The target is a DUF5130 family protein from an Actinomycetota bacterium, possibly a single domain of it: MECWVAHVAGGEFFTARQRGDIEQAAQIAQRASGLTFAAFVGDVPSRDAAEDMLVKLPKAESCVLVAVDPQARTVDVVTGPQAQRWLPDDRCRLAILTMSSRFSVGDIAGGLRAGIILLGEQAAHPPELNTDEPA

The starting binder is a nanobody, numbered sequentially rather than by an antibody scheme: QVQLVESGGGLVQAGGSLRLSCAASGRISSDALFGWFRQAPGKEREFVAVVNWSDGSTDYAHSVKGRFTISRDNAKNTVYLQMNSLKPEDTAVYYCAVIDGWSFNWGGAYWGQGTQVTVSS

In silico complex, binder last:
């Protein structure tokens, strides 16, 4: 099941190597978690905009979108309702924090790779409370 | 604007203990998430432990579970990392970090300067 989406508004943001590294991270995270990971780099004026991107993805309910706006210097992680069970808000915020250390030195691709891998690892170890709440 | 200052690092023998502190100055909302990260020479920075400021819930990297404990003192705006049963592989610079909110502007990132922990064999 593939819903990987990488978009760079107004031109190519990443080299082919960098895009490949991000795609590989998404595949690693999918194998670890069963969720589908997507990244968008471009104009993301709000978290609502990132959520609107997510709901348009195929099988959005099991998708995790990392949305980065390099001009605004912001990052959002948004999850579909099935993905939310394995990646509650605090796990997504931890990934944002991890990415920020690389973003702050201009390494957007490295930050995305590290953050996506961490999200996959976090989803493989869901919070204890979710074991008692089927959808 | 938040500033974070780590302290408590040092040299310790394997099997020993250290307690790190992270003092925050400035305003922190009740739903902030505080974390400890570490970076060994030649390695990427890695997650160690996290605490939710509002409800006190915690999580740990697998490599430190059972040995490290994160805690908070909301009155002092301080987060602690109690490190027990230390191993040489715990040698790293330890960083405190905080995230407050969802859309994170990394231009104003809230990271401390780090404190060195060295565990001799």
């Amino acid at each position: 099941m593939e819903c990987w989406v990488a978009h760079v508004a107004g031109g190519e943001f990443f080299t082919a190597r960098q895009r490949g590294d991000i795609e590989q991270a998404a595949q690693i995270a999918q194998r670890a978690s069963g969720l589908t990971f997507a990244a968008f780099v471009g104009d993301v004026p709000s978290r609502d905009a990132a959520e609107d991107m997510l709901v348009k993805l195929p099988k959005a309910e099991s998708c995790v979108l990392v949305a980065v706006d390099p001009q605004a210097r912001t990052v959002d992680v948004v999850t579909g309702p099935q993905a939310q069970r394995w990646l509650p808000d605090d796990r997504c915020r931890l990934a944002i924090l991890t990415m920020s250390s690389r973003f702050s030195v201009g390494d957007i691709a490295g930050g995305l790779r590290a953050g996506i891998i961490l999200l996959g690892e976090q989803a493989a170890h869901p919070p204890e409370l979710n074991t008692d709440e089927p959808a | 604007q938040v500033q974070l200052v780590e302290s408590g690092g040092g040299l310790v023998q394997a099997g020993g203990s250290l307690r790190l502190s992270c003092a925050a100055s400035g305003r922190i909302s009740s739903d902030a998430l505080f974390g400890w990260f570490r970076q060994a020479p030649g390695k990427e920075r890695e997650f160690v432990a996290v605490v939710n400021w509002s409800d006190g819930s915690t999580d740990y990297a697998h490599s430190v579970k059972g040995r490290f404990t994160i805690s908070r003192d909301n009155a002092k705006n301080t987060v602690y990392l109690q490190m027990n049963s230390l191993k040489p592989e715990d040698t790293a610079v330890y960083y405190c970090a905080v995230i407050d909110g969802w859309s994170f502007n990394w231009g104003g990132a809230y990271w401390g300067q780090g404190t060195q922990v060295t565990v001799s064999s």

The site combines a helical face of the target, running from Asp90 to Ser104, with a strand that includes Arg73 to Asp76. The binder's CDR1, CDR2 and framework meet the helical face, and its CDR3 reaches across to the strand. Every structure and outcome here is a model's prediction of binding, computed rather than measured. Each step edits the parent sequence, meaning the best design so far, and is ranked against it.

## Step 1: Position 102

The binder's Trp102, which lies against target Arg47, Asp89, Cys92 and Arg93, changes to Pro. The variant ranks worse and is set aside. The model cannot place it reliably. Proline offers far less surface than an indole and restricts the backbone, and either could unsettle CDR3.

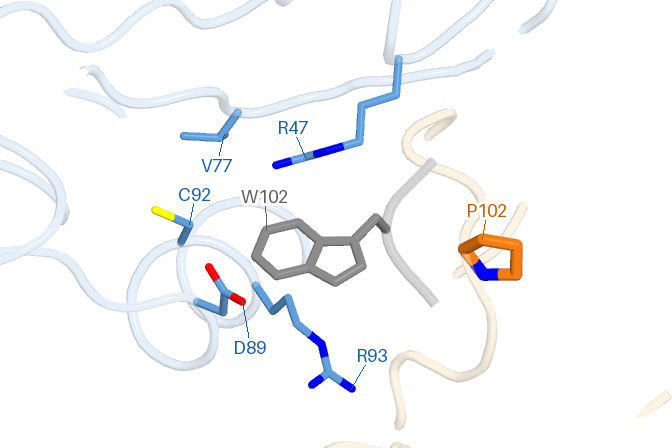
Trp102 to Pro, laid onto the parent's pose near target Arg47, Asp89, Cys92 and Arg93, with the old side chain gray, the new one orange and target residues blue. Throughout, dashed lines are the polar contacts of just the one model drawn; only those that persist from model to model count as bonds in the text.

## Step 2: Position 105

The edit is Asn105 to Ser in CDR3. The asparagine hydrogen-bonds to the backbone of target Ala72 and rests against Arg73. This design ranks better and becomes the parent sequence. Serine only grazes target Arg73 and Thr74, while binder Ile99 and Trp102 shed some contacts, so the contacts do not explain the gain. A smaller residue may let the loop settle more easily beside the strand.

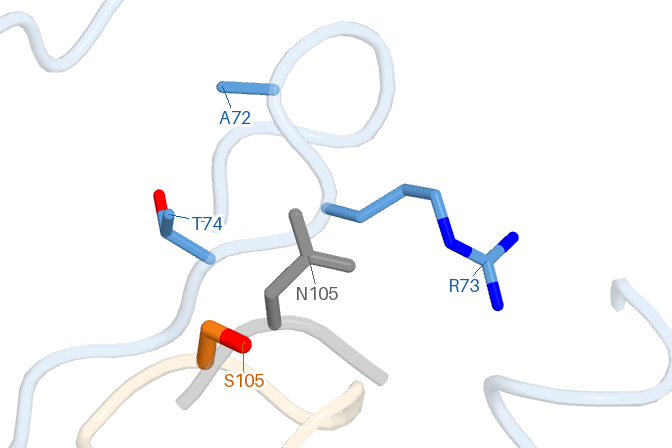
Asn105 to Ser, beside target Ala72, Arg73 and Thr74.

## Step 3: Position 35

Gly35, at the end of CDR1 and in faint contact with target Leu97, becomes Lys. The result ranks far worse, and glycine stays. No dependable binding arrangement emerges. A long, charged side chain probably finds neither room nor a partner beside the target's leucine.

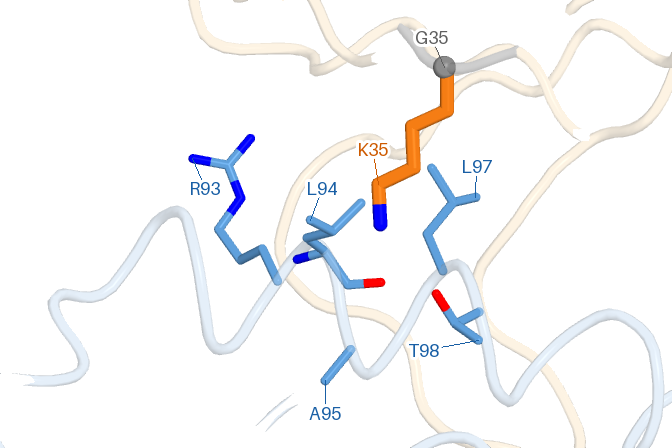
Gly35 to Lys, laid onto the parent's pose near target Arg93, Leu94, Leu97 and Thr98.

## Step 4: Position 33

In CDR1, Leu33 sits against target Asp90 and Arg93, and the edit is Leu33 to Met. Conservative as it looks, the edit ranks far worse and is dropped. The complex becomes uncertain. Both residues are hydrophobic, so leucine's branched shape may be what suits this part of the helix.

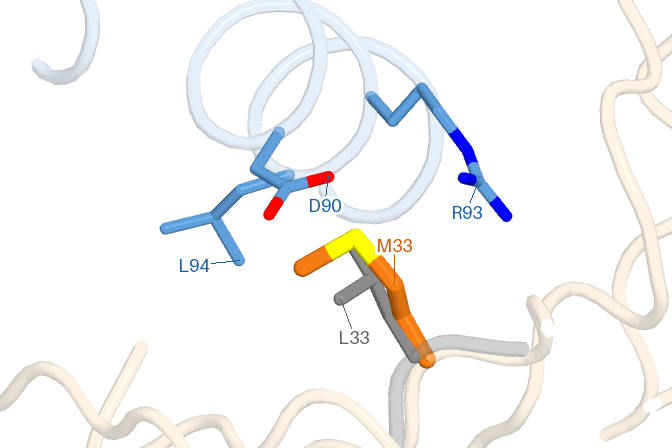
Leu33 to Met, with target Asp90, Arg93 and Leu94.

## Step 5: Positions 104 and 109

Two CDR3 edits come together, Phe104 to Leu and Ala109 to Leu. The phenylalanine touches target Ile96 and makes a backbone-to-backbone hydrogen bond with Val75, while the alanine brushes target Leu97 and Ser100. The pair ranks far worse, and neither is kept. The model finds no convincing placement. Loss of the ring or added bulk at 109 could be responsible.

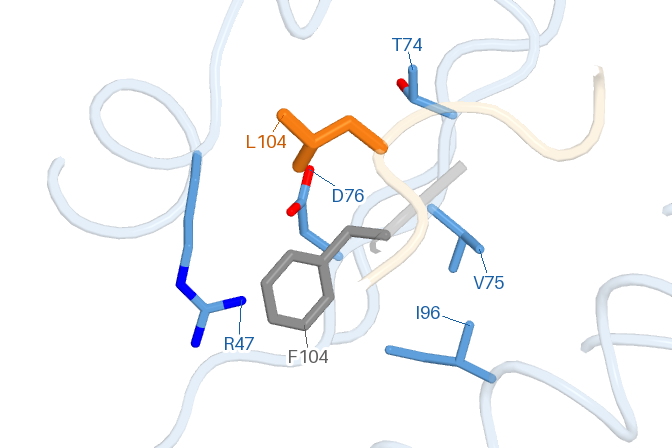
Phe104 to Leu, near target Thr74, Val75, Asp76 and Ile96.

## Step 6: Positions 107 and 109

This step pairs Gly107 to Tyr with Ala109 to Gln. The glycine lightly touches target Arg73, and the alanine is just within reach of target Leu97 and Ser100. The variant ranks worse, leaving the parent sequence in place. Tyr107 leans on target Arg73, but Gln109 makes no lasting contact, and binder Trp111 loses a hydrogen bond to target Ser100. Either larger residue may displace the end of the loop.

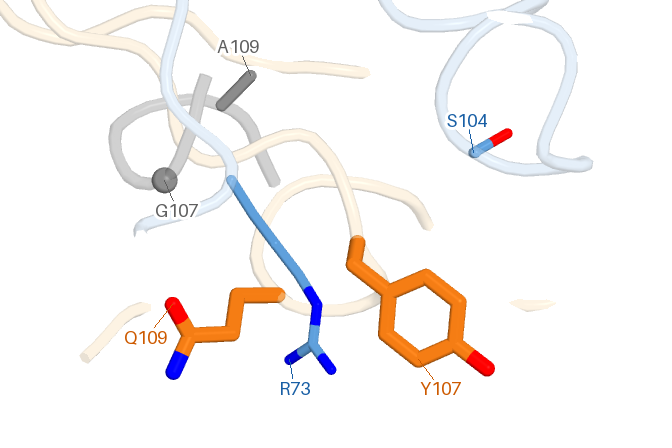
Gly107 to Tyr and Ala109 to Gln, with the old binder laid onto the new pose near target Arg73 and Ser104.

## Step 7: Positions 32 and 33

The CDR1 edits are Ala32 to Trp and Leu33 to Ser. The alanine skims target Arg93, and the leucine lies against target Asp90 and Arg93. Together they rank far worse and are discarded. The binder's position is left unresolved. Serine removes hydrophobic surface and tryptophan may crowd the helix, but their effects cannot be separated.

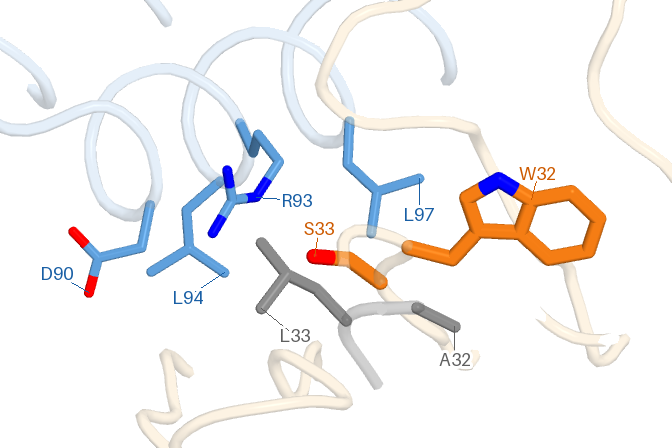
Ala32 to Trp and Leu33 to Ser, facing target Asp90, Arg93, Leu94 and Leu97.

## Step 8: Position 105

Ser105, in light contact with target Arg73 and Thr74, changes to Leu. Leucine ranks worse, so serine remains. The new side chain rests on target Arg73, and neighbouring binder Phe104 trades target Ile96 for Thr74. That shift suggests that extra bulk here moves the loop.

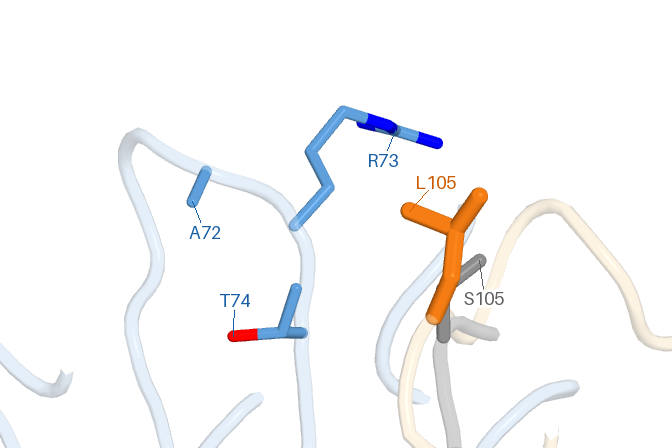
Ser105 to Leu, beside target Ala72, Arg73 and Thr74.

## Step 9: Position 97

At the base of CDR3, the binder's Ala97 sits against the target's Leu97. The edit, Ala97 to Met, ranks far worse and is not retained. No reliable complex is predicted. The alanine's methyl group already reaches the target, so a longer chain probably holds the surfaces apart.

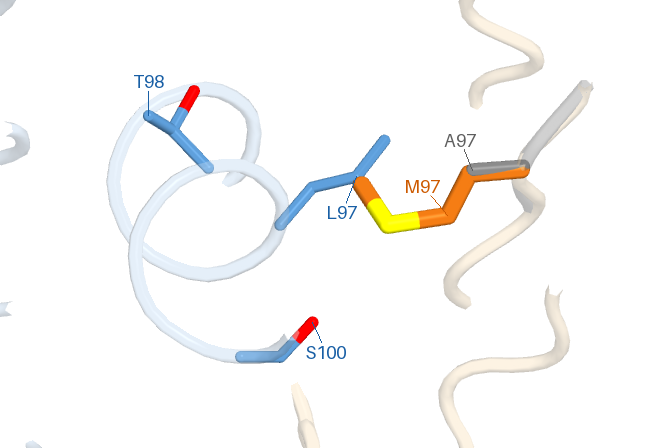
Ala97 to Met, laid onto the parent's pose near target Leu97, Thr98 and Ser100.

## Step 10: Position 33

Here the edit is Leu33 to Tyr, replacing the CDR1 side chain that meets target Asp90 and Arg93. The design ranks far worse, and leucine is kept. Its placement is uncertain. With methionine also disfavoured, the position seems to select for leucine's particular size and shape.

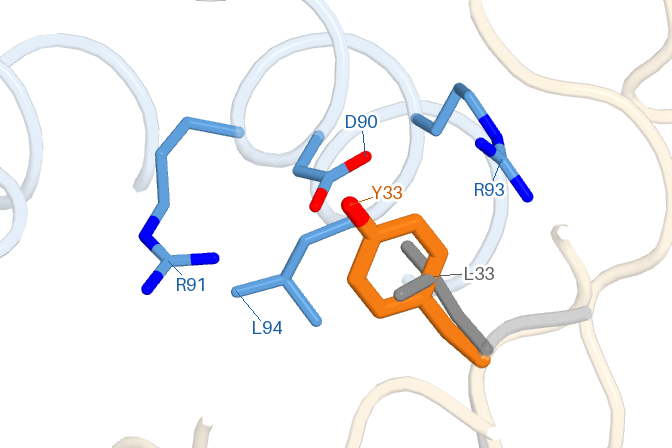
Leu33 to Tyr, laid onto the parent's pose near target Asp90, Arg91, Arg93 and Leu94.

## Step 11: Positions 99 and 106

Ile99 to Gln accompanies Trp106 to Gln in CDR3. The isoleucine contacts target Ile96 and Leu97. The tryptophan lies among target Val68, Pro70, Arg73, Thr74, Val75, Ser100, Phe103 and Ile108, and its backbone bonds to that of Arg73. This combination ranks far worse and is abandoned. The model settles on no clear arrangement. Polar amides probably substitute poorly at these largely hydrophobic contacts, though each edit's share is unknown.

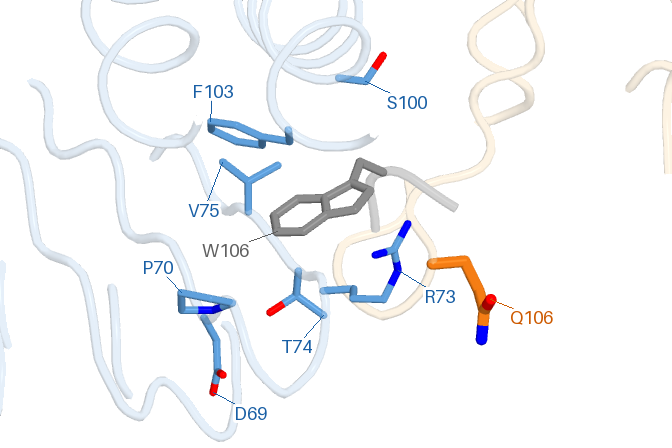
Trp106 to Gln, laid onto the parent's pose among target Pro70, Arg73, Val75, Ser100 and Phe103.

## Step 12: Position 106

The edit is Trp106 to Tyr, in the same pocket between the target's strand and helix. Tyrosine ranks worse, and tryptophan stays. The backbone bond to target Arg73 survives and a hydrogen bond to Ser104 appears, but contacts with target Val68, Pro70 and Ile108 are lost. The single ring probably fills the pocket less completely.

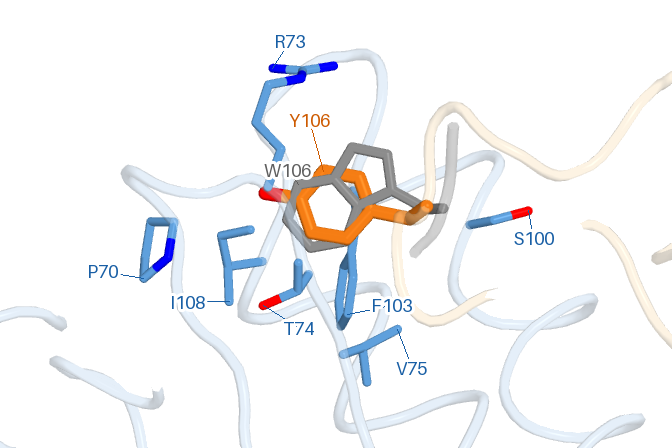
Trp106 to Tyr, among target Pro70, Arg73, Val75, Phe103 and Ile108.

## Step 13: Position 101

Gly101 of CDR3, whose backbone hydrogen-bonds to target Arg93, becomes Gln. The ranking is essentially unchanged, and the parent sequence stands. Glutamine only brushes the arginine, which suggests that the original bond is dispensable or its loss is offset.

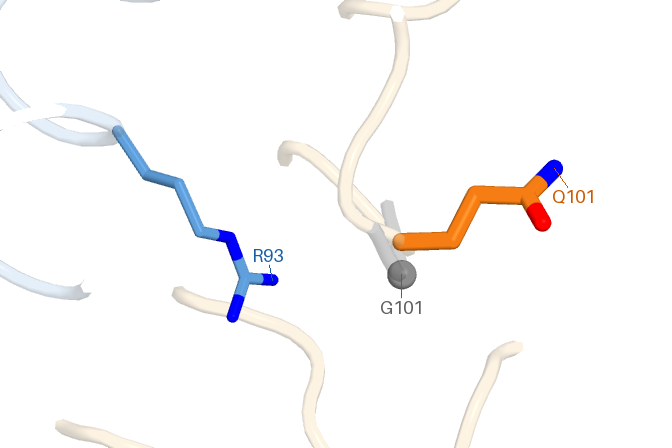
Gly101 to Gln, next to target Arg93.

## Step 14: Position 97

The edit Ala97 to Leu enlarges the binder side chain that touches target Leu97. It ranks far worse and goes no further. The model cannot position this variant with confidence. As with methionine, the likely cause is lack of room, even for a hydrophobic group facing a hydrophobic partner.

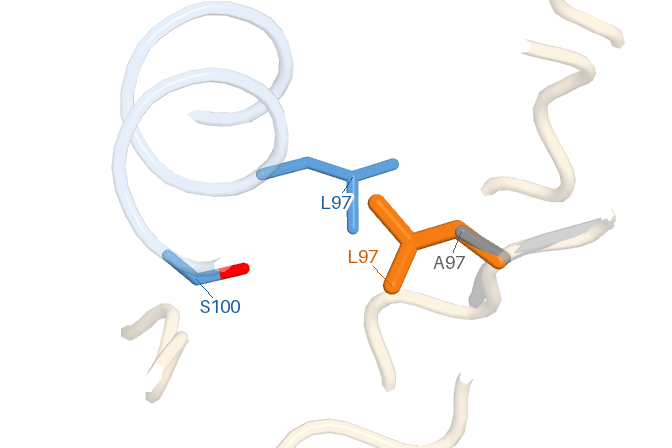
Ala97 to Leu, laid onto the parent's pose near target Leu97 and Ser100.

## Step 15: Positions 99 and 104

Ile99 to Leu is combined with Phe104 to His. Both old side chains touch target Ile96. The isoleucine also meets target Leu97, and the phenylalanine's backbone bonds to target Val75. The pair ranks better, and both edits enter the parent sequence.

Leu99 keeps the isoleucine's contacts and adds target Arg93. His104 preserves the backbone bond and lies against target Thr74 instead of Ile96. Elsewhere, binder Phe37 gains target Leu94 as Val50 loses it, Phe47 reaches target Leu118, and Asp59 hydrogen-bonds to target Gln122. The binder may seat differently on the helices, or a polar ring may suit the strand, but neither edit can be credited alone.

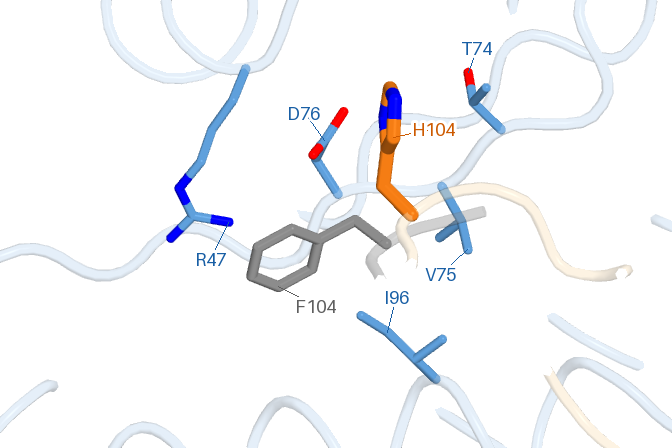
Phe104 to His, near target Thr74, Val75, Asp76 and Ile96.

## Step 16: Position 109

Ala109, at the fringe of target Leu97 and Ser100, changes to Arg. This variant ranks far worse, so alanine remains. Arginine finds no steady partner. Binder Val50 and Trp102 regain contacts, but Trp111 again loses its hydrogen bond to target Ser100. Every variant with a larger residue at 109 has ranked worse, consistent with bulk disturbing this end of CDR3.

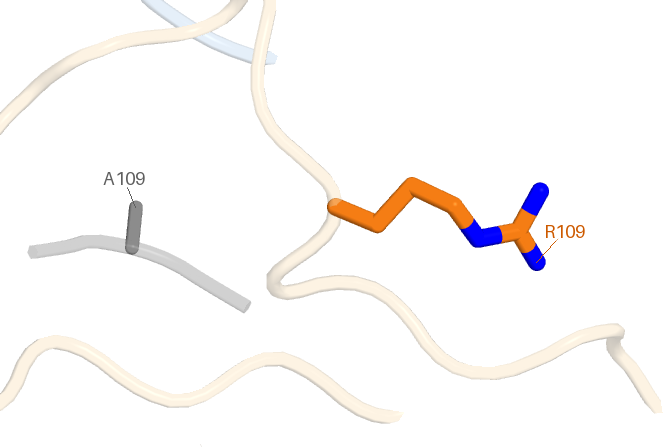
Arg replacing Ala109, with the old binder laid onto the new pose and no target residue close enough to draw.

## Step 17: Position 98

The edit is Val98 to Ser, at a CDR3 position that only grazes target Leu97. Serine ranks better and is carried forward. Its own contact is equally faint, while target Leu94 now meets binder Val50 instead of Leu33 and Phe37. The contacts offer no clear explanation, and the effect may come through the loop's shape.

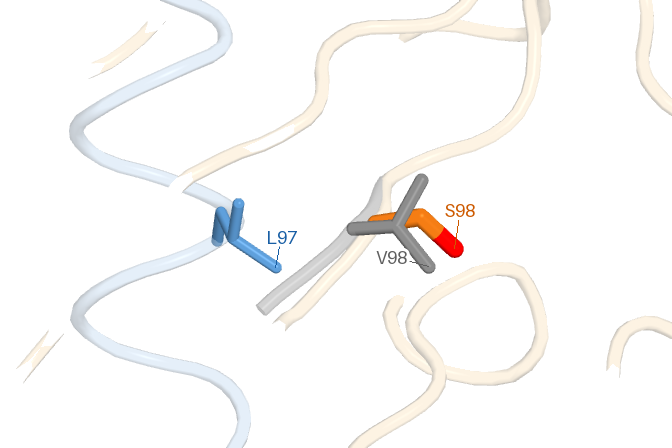
Val98 to Ser, near target Leu97.

## Step 18: Position 105

Ser105, which in the current parent sequence hydrogen-bonds to the backbone of target Arg73, becomes Tyr. The design ranks worse, and serine is retained. The ring lies against the arginine, but the hydrogen bond is gone. Serine has outranked asparagine, leucine and tyrosine, suggesting that a small polar residue fits this strand edge best.

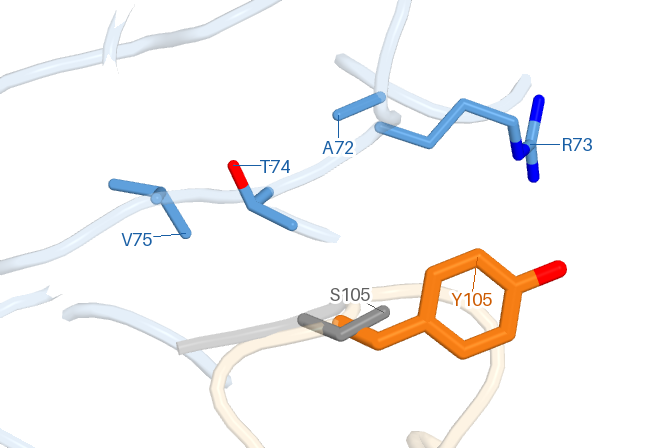
Ser105 to Tyr, beside target Ala72, Arg73, Thr74 and Val75.

## The resulting design

The best design overall carries Val98 to Ser, Ile99 to Leu, Phe104 to His and Asn105 to Ser: QVQLVESGGGLVQAGGSLRLSCAASGRISSDALFGWFRQAPGKEREFVAVVNWSDGSTDYAHSVKGRFTISRDNAKNTVYLQMNSLKPEDTAVYYCASLDGWSHSWGGAYWGQGTQVTVSS

It ranks far better than the starting nanobody, and its interface is predicted with confidence.

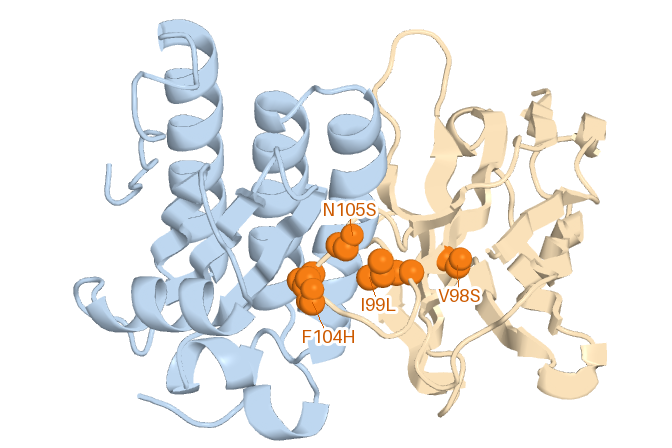
The whole final complex, with the target pale blue, the binder pale orange and the side chains that differ from the start as orange spheres.

The predictions favor a binder that grips both strand and helix. On the strand side, they favor Trp106, which fills the pocket lined by target Val68, Val75, Phe103 and Ile108, while the backbones of binder residues 104 and 106 pair with target Val75 and Arg73. Position 105 does best as a small polar serine.

On the helical face, target Leu97 is surrounded by binder Phe37, Ala97, Leu99 and Trp111, and target Leu94 by Phe47 and Val50. Leucine is preferred at binder position 33, against target Asp90 and Arg93. Leu99 and His104 are supported as a pair, and Ser98 appears to help indirectly. Binder Glu44 forms salt bridges with target Arg102 and Arg113, and Asp59 with target Arg91, although no edit tests them.

The modelled interface argues against enlarging binder Gly35, Ala97, Ser105 or Ala109, reshaping Leu33, shrinking Trp106 or placing proline at 102. Above all, it favors small side chains at 35, 97 and 109, where the binder closes around the target's Leu97.